# Side-chain substitutions at a nanobody–EspC interface

Target, excreted virulence factor EspC from Micromonosporaceae (possibly a single domain): MPGDNEEIRVVLSAFEAEARKWTDLADLMLALRNKSSALGLNPTAFFCGNPGTALALSGAYDGIFDLVNTLLTDAEAEFDQIAGALLIARDLYDGTDRTSASSFVKIYGE

Starting nanobody (VHH): DVQLQASGGGSVQAGGSLRLSCVASQNISDFYRLGWYRQVPGSQRERVALIIFDYIFYAGSVEGRFTISRDNAKNSIYLQMNNLKPEDSAVYYCRATANGSYWGQGTQVTVSS

The predicted pose of the binder on its target:
């Protein structure tokens, strides 16, 4: 039957698997931002027979476009930080000091 | 305002090896995320290898063949690519992330069958 070491390895691999999913989500945000950057439109894309309306729509689109790009960049960073927190939690669960988490482990693991 | 200079690309036969280098203009220990990405024209840029908080992840298609590493003393990130296949042909970009995300200019890898 599996022993305590096997149960510990399952938990550690779960932390790693979750961290990987968050890094994959971060890369998805990068990919979406790259696609979004390719979808820029000029005012003629909003042409509906009224030049004033076309300019207003183009201006509103540019504002939303910039907001979406900012949000995707922010999400990418947040998802990577979540992955990092999971990896630190893995090290604390394992009781090991692997990277620059030694002072953090010292605070909680003593 | 970090500068990343990628190099080491070239043409090799299938089964060959290449080592990519990326030199940063500042201390790479300041970055929590370091990686290599690749892009084939007309496709999205895809992550090949990642160091994040000193943990390493690889794309499934390159695991066992590629090795990412870093040398903090030389402010450099490396990608050792072994057993290269024609589908590995792409422009390879290094990336470093802290408060902002910075990219190298890319280096072309071409693998002939």
């Amino acid at each position: 039957m599996p022993g305590d070491n096997e149960e510990i390895r399952v938990v550690l691999s779960a932390f790693e698997a979750e961290a990987r999913k968050w890094t994959d989500l971060a890369d998805l945000m990068l990919a979406l931002r790259n696609k979004s950057s390719a979808l820029g439109l000029n005012p003629t894309a909003f042409f509906c027979g009224n030049p004033g309306t076309a300019l207003a729509l183009s201006g509103a689109y540019d504002g939303i476009f910039d907001l979406v790009n900012t949000l995707l960049t922010d999400a990418e960073a947040e998802f990577d930080q979540i992955a990092g927190a999971l990896l630190i939690a893995r090290d604390l669960y394992d009781g090991t000091d692997r990277t620059s988490a030694s002072s953090f482990v010292k605070i909680y693991g003593e | 305002d970090v500068q990343l200079q990628a190099s080491g690309g070239g043409s090799v036969q299938a089964g060959g090896s290449l080592r990519l280098s990326c030199v940063a203009s500042q201390n790479i220990s300041d970055f929590y995320r370091l990686g290599w990405y690749r892009q084939v024209p007309g496709s999205q840029r895809e992550r090949v290898a990642l160091i994040i908080f000193d943990y390493i992840f690889y794309a499934g298609s390159v695991e066992g063949r590629f090795t990412i590493s870093r040398d903090n003393a030389k402010n450099s990130i490396y990608l050792q690519m072994n057993n290269l296949k024609p589908e590995d042909s792409a422009v390879y970009y290094c990336r470093a992330t802290a408060n902002g995300s910075y990219w190298g200019q890319g280096t072309q890898v071409t693998v002939s069958s």

The site lies on the target's helices. It combines acidic residues (E16, D24, D27, E76, D80) and basic ones (R20, R33, K35, R90) with uncharged surface at T23, L30, G84 and L87. The binder meets it with all three CDR loops and part of its framework. Numbering is sequential along each chain and follows no antibody scheme.

All structures and effects described here come from a prediction model and may not reflect real binding. Each round makes substitutions in the template, the best binder so far, and is compared with it.

## CDR1 and CDR2 along the D80–L87 helix

Round 1 introduces Y55→S in CDR2, with which the binder is expected to bind more tightly. The tyrosine packs against target L87, D91 and R98 and hydrogen-bonds to D91 and the L87 backbone. Serine retains only the L87 packing and forms a hydrogen bond to target R90. Elsewhere, binder Y32 gains a hydrogen bond to target D80, and binder R95 a salt bridge to target D27, so the benefit may come from a resettling of the wider interface. This variant becomes the template.

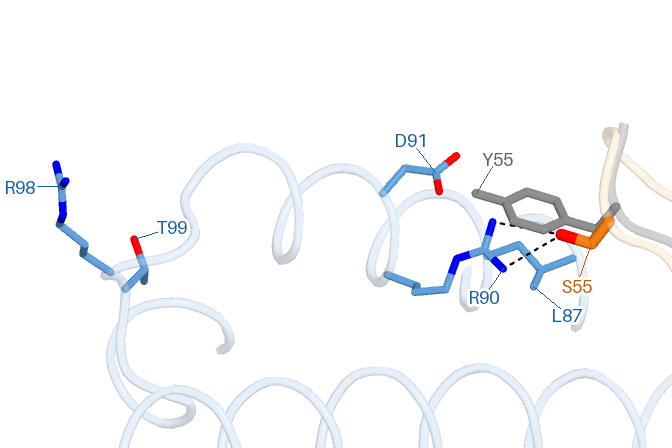
Y55→S near target L87, R90, D91 and R98, with the old side chain gray, the new one orange and target residues blue. Dashes in these pictures mark polar contacts in a single prediction; the text follows the consensus of the predictions, so the two can differ.

Round 2 tests Y32→F in CDR1, and the takeaway is that predicted binding deteriorates sharply. The template's tyrosine lies against target D80 and hydrogen-bonds to it. Phenylalanine keeps the ring but has no hydroxyl to offer the carboxylate, which plausibly explains why the variant cannot be placed with confidence.

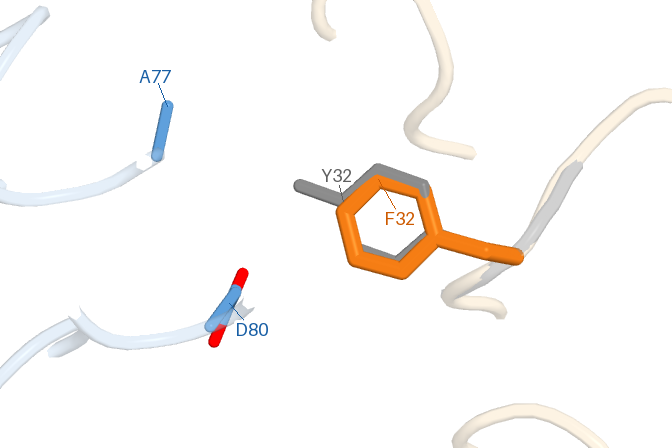
Y32→F beside target A77 and D80, overlaid on the template's pose.

In round 3, the variant with F53→L and S55→F has a modelled association far weaker than the template's. Binder F53 normally covers target G84, where the absence of a side chain leaves room for a flat ring. Leucine may fit there poorly, while F55 cannot hydrogen-bond to target R90. No reliable pose emerges, and the two effects cannot be separated.

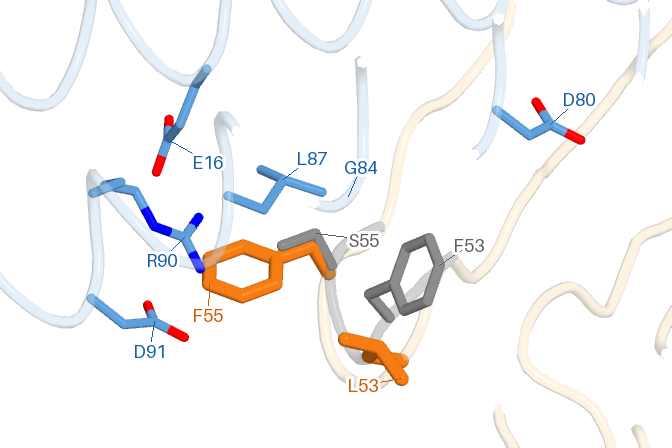
F53→L and S55→F near target G84, L87 and R90, overlaid on the template's pose.

Round 4 evaluates R33→L with S55→F, a pair that greatly hurts predicted binding. Binder R33, in CDR1, forms salt bridges with target D27 and D80, which a neutral leucine cannot replace. Lost charge pairing is a plausible cause, but the placement is uncertain and position 55 changes too.

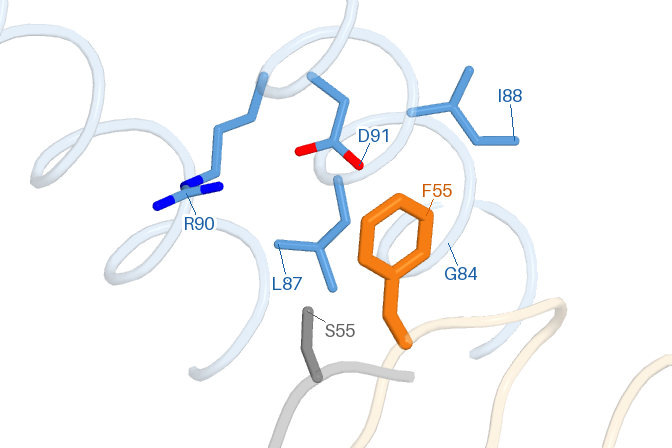
S55→F near target L87, R90 and D91.

## Charged contacts and the CDR2 turn

With R33→K alone, in round 5, the binder is expected to bind far less tightly. Lysine preserves the positive charge but is shorter than arginine and has fewer hydrogen-bond donors. It may be unable to span target D27 and D80 in this template, although the model offers no dependable pose in which to check.

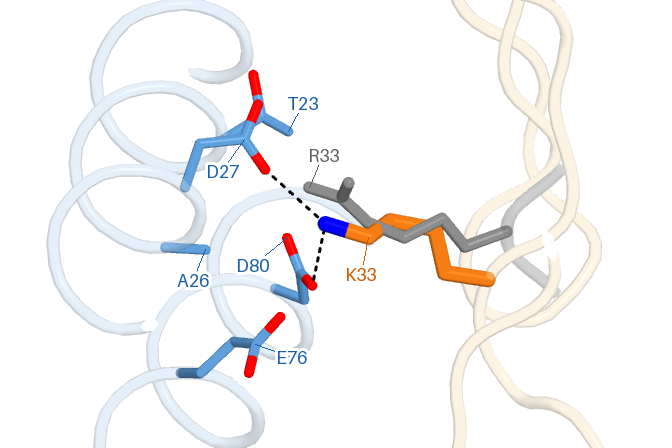
R33→K among target D27, E76 and D80.

Round 6 pairs F57→E in CDR2 with R95→T in CDR3, and predicted binding deteriorates severely. The substitutions remove a ring that rests on target R20 and a cation that pairs with target D27 and E76. Either loss could matter, and the complex is too uncertain to show whether glutamate engages R20.

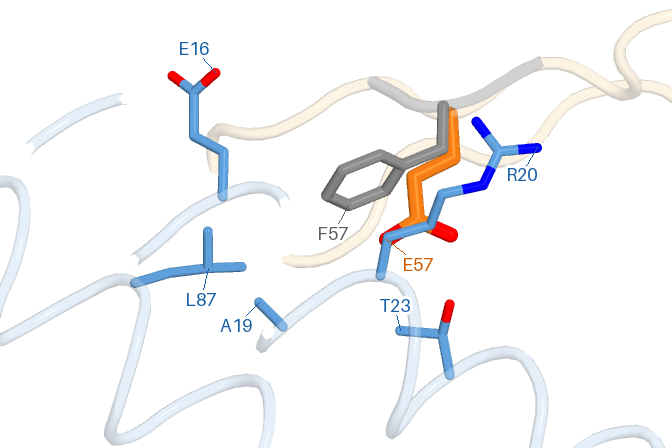
F57→E near target E16, R20 and L87, overlaid on the template's pose.

In round 7, the variant with R33→K and D54→G has a computed association far stronger than the template's. K33 keeps the salt bridge to target D80, packs against that residue and pairs with E76 in place of D27. Binder Y37 and R95 gain packing on target L30, while Y37 loses its contacts with D27.

Neither aspartate nor glycine at binder position 54 touches the target consistently. Yet D54→G is the only difference from round 5, so it accounts for the reversal when lysine is present. Glycine may ease the CDR2 turn, or removing a negative charge may help near an acidic surface. Both substitutions are carried into the new template.

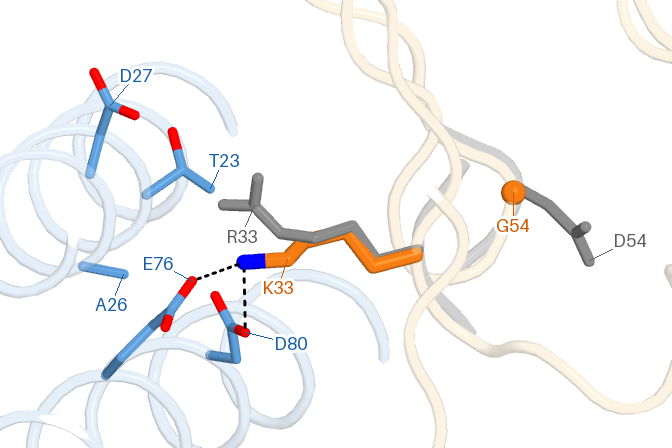
R33→K and D54→G, shown with target D27, E76 and D80.

Round 8 evaluates S55→F by itself, which neither appreciably helps nor hurts predicted binding. Phenylalanine gives up the hydrogen bond to target R90 but packs against L87, R90 and D91, apparently an even trade. A ring is therefore tolerated here, which casts suspicion on the other substitutions in rounds 3 and 4, although those used an earlier template. S55 stays.

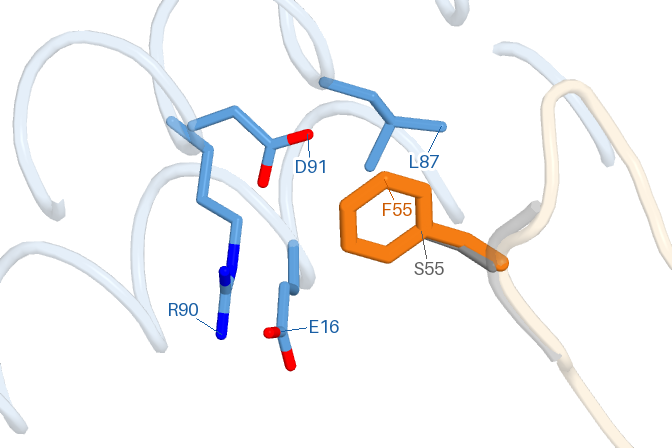
S55→F against target L87, R90 and D91.

## The contacts around target R20 and D80

With F57→R and Y58→F, in round 9, the binder is expected to bind much less tightly. R57 still packs on target R20 and adds a salt bridge and a backbone hydrogen bond to E16, while F58 keeps the main-chain hydrogen bond to R20. However, binder Y32 and S55 lose their hydrogen bonds to target D80 and R90. The new charge pair may come at the expense of contacts elsewhere, though neither substitution is isolated.

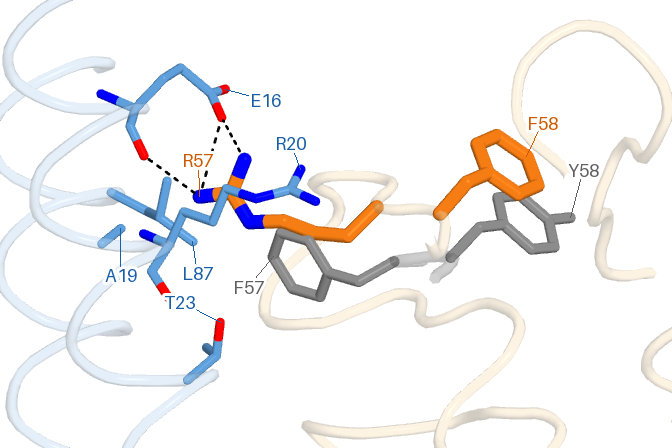
F57→R and Y58→F near target E16, R20 and T23.

Round 10 tests F57→Y, for which the takeaway is a steep fall in predicted binding. The tyrosine only grazes target R20 and L87, and the binder shifts. Despite added salt bridges to target D27, the framework loses packing on L30 and K35 and a hydrogen bond to the T23 backbone. Position 57 seems to accommodate even an extra hydroxyl poorly.

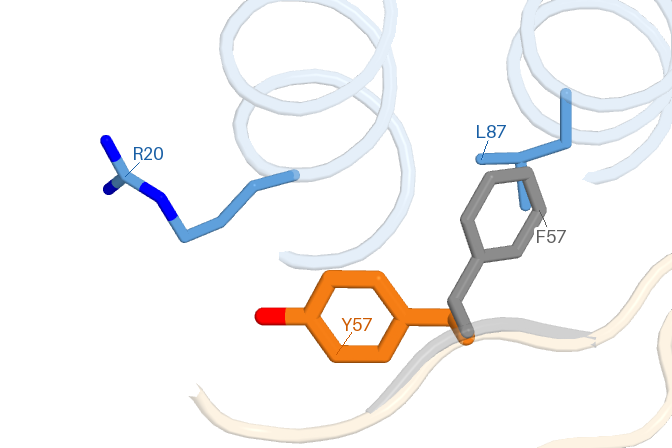
F57→Y near target R20 and L87, with the template overlaid on the new pose.

In round 11, the K33→L variant has a modelled association weaker than the template's. Leucine still packs on target D80 but forfeits the salt bridges to E76 and D80. The pose moves, and binder Y32 leaves D80 for target Q81. A cation at position 33 probably helps hold CDR1 over the acidic patch.

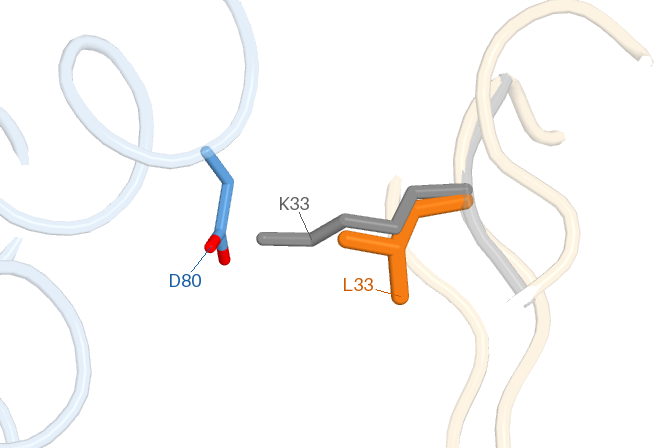
K33→L beside target D80, with the template overlaid on the new pose.

Round 12 evaluates Y58→D in CDR2, which badly hurts predicted binding. The hydrogen bond to target R20 survives, as it uses the binder's main chain. Binder I52 loses its packing on target T23, and binder Q44 on target K35, while other contacts form. The contacts at position 58 itself do not explain the result.

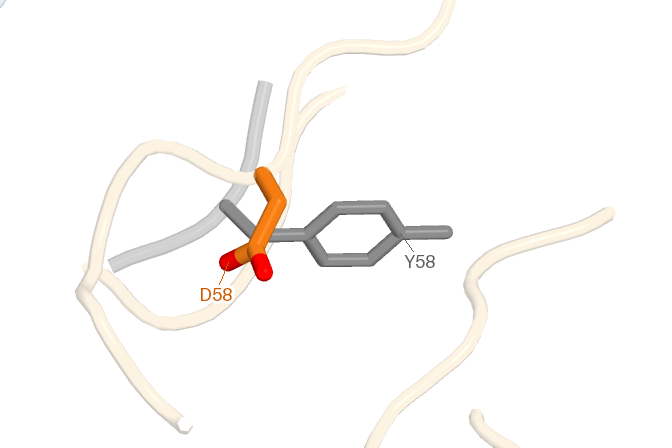
Y58→D with the template overlaid on the new pose and no target residue close enough to draw.

## From target T23 to G84

With L50→F in CDR2, in round 13, the binder is expected to bind about as tightly as before. Both side chains pack on target T23, and binder F57 picks up contact with target L87. The position appears to accept a larger hydrophobic group without benefiting from it, and the template keeps L50.

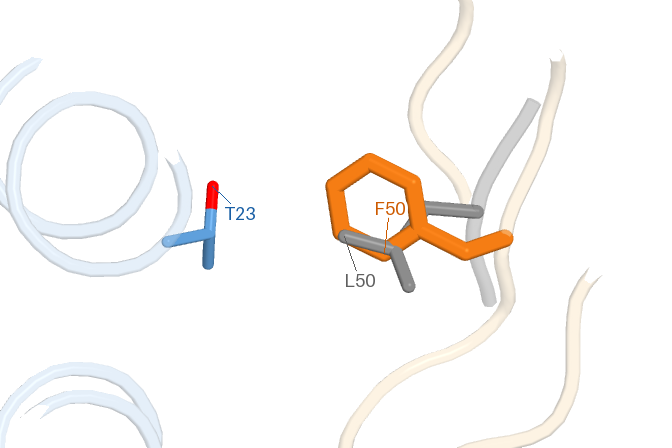
L50→F against target T23.

Round 14 repeats Y32→F in the current template, and predicted binding drops sharply. As in round 2, the hydroxyl that bonds to target D80 is removed and no trustworthy pose results. The same response in two backgrounds strengthens the inference that this hydrogen bond anchors CDR1.

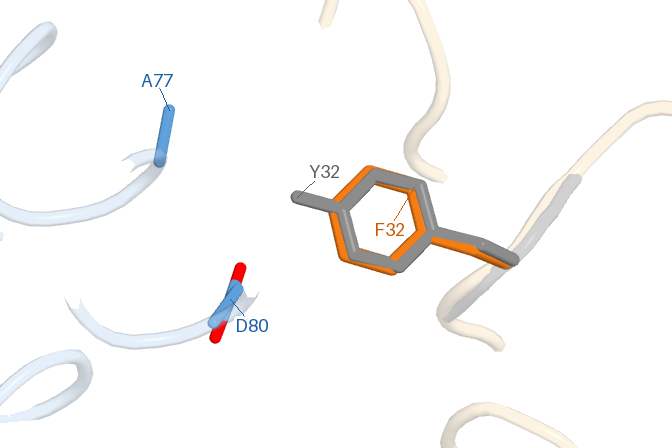
Y32→F near target A77 and D80, overlaid on the template's pose.

In round 15, the F53→Q variant has a computed association far weaker than the template's. A flexible, polar side chain replaces the ring over target G84, and the model cannot settle on a placement. Together with round 3, this suggests that the shallow surface at G84 suits a broad, flat group.

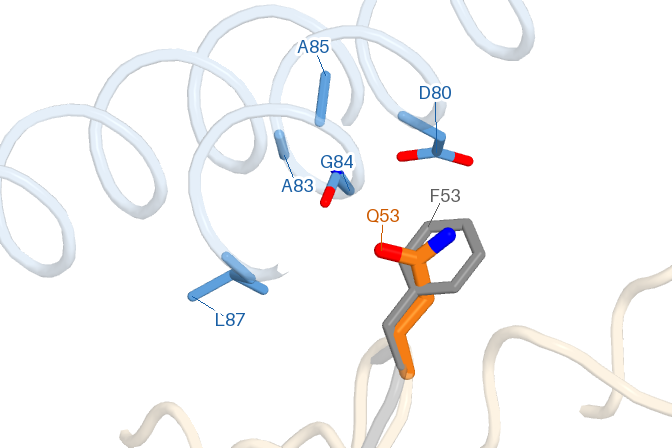
F53→Q near target A83, G84 and L87, overlaid on the template's pose.

Round 16 evaluates L50→D with R95→K, which together greatly hurt predicted binding. K95 retains the arginine's packing on target L30 and salt bridge to E76. D50 gives up packing on target T23 and brings a negative charge close to target D27, and binder K33 switches from E76 to D27. Repulsion at position 50 is the likelier cause, but neither substitution is tested alone.

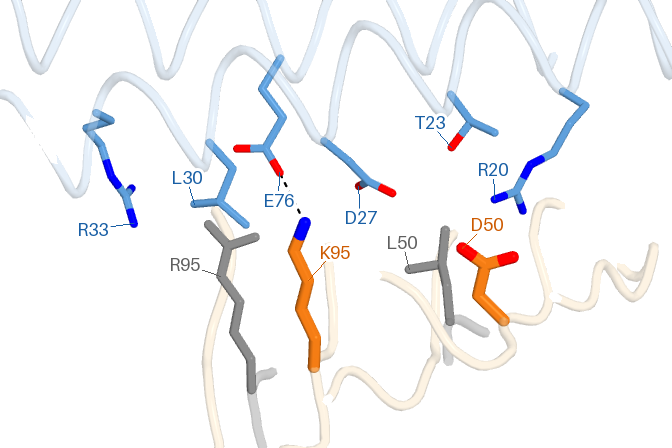
L50→D and R95→K among target T23, D27, L30 and E76.

With I52→S and F57→W in CDR2, in round 17, the binder is expected to bind far less tightly. I52 packs between target T23 and D80, whereas serine only brushes T23 and D27. W57 loses the packing on target R20 and finds no stable partner, and the binder adopts a different pose. A gap at position 52, excess bulk at 57, or both could be responsible.

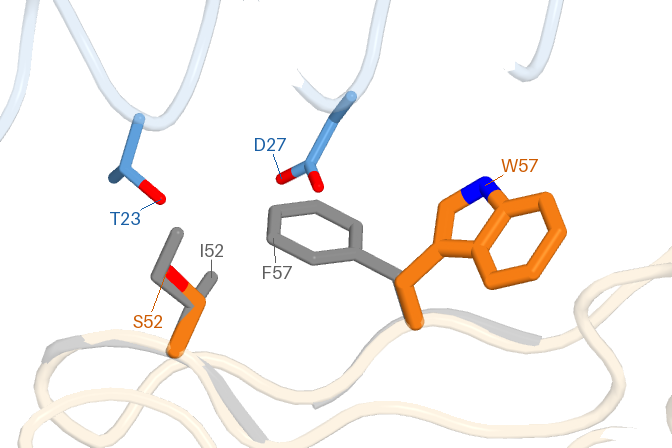
I52→S and F57→W shown with target T23 and D27, with the template overlaid on the new pose.

## The interface as a whole

The best design is the round 7 variant, carrying R33→K, D54→G and Y55→S. It is predicted to bind far better than the starting nanobody, and its modelled interface is of moderate confidence.

Its sequence: DVQLQASGGGSVQAGGSLRLSCVASQNISDFYKLGWYRQVPGSQRERVALIIFGSIFYAGSVEGRFTISRDNAKNSIYLQMNNLKPEDSAVYYCRATANGSYWGQGTQVTVSS

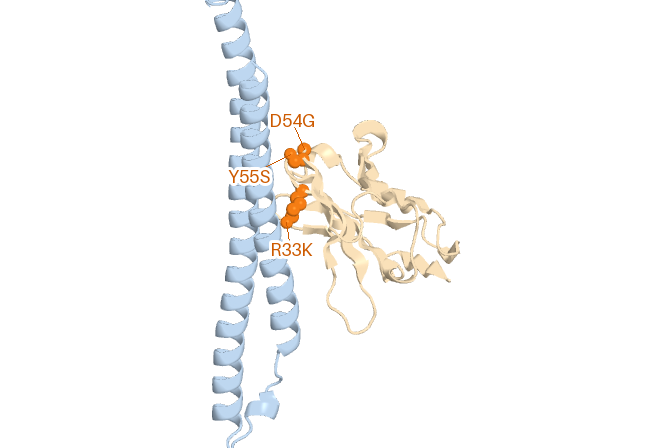
The final complex, with the target pale blue, the binder pale orange and side chains that differ from the start as orange spheres.

At the target's acidic patch, the predictions favor tyrosine at binder position 32 to hydrogen-bond with D80, and a cation at 33. Lysine serves well there with glycine at 54, but not with aspartate. Binder R95 pairs with target E76 and is replaced only alongside other changes, so its own importance remains uncertain.

Across the helices, the predictions favor phenylalanine at binder position 53 over target G84 and at 57 against target R20. Leucine or phenylalanine suits position 50 on target T23, with I52 packed alongside, and tyrosine is preferred to aspartate at 58. Position 55 is more permissive, accepting serine or phenylalanine. The untested binder residues Y37 and W103 cover target L30, while binder R47 engages target T23, D24 and D27.

The predictions argue against removing the hydroxyl at binder position 32 or the charge at 33, making 53 polar, or enlarging the ring at 57. More tentatively, they disfavor an acid near target D27, and new salt bridges gained at the cost of existing packing and hydrogen bonds.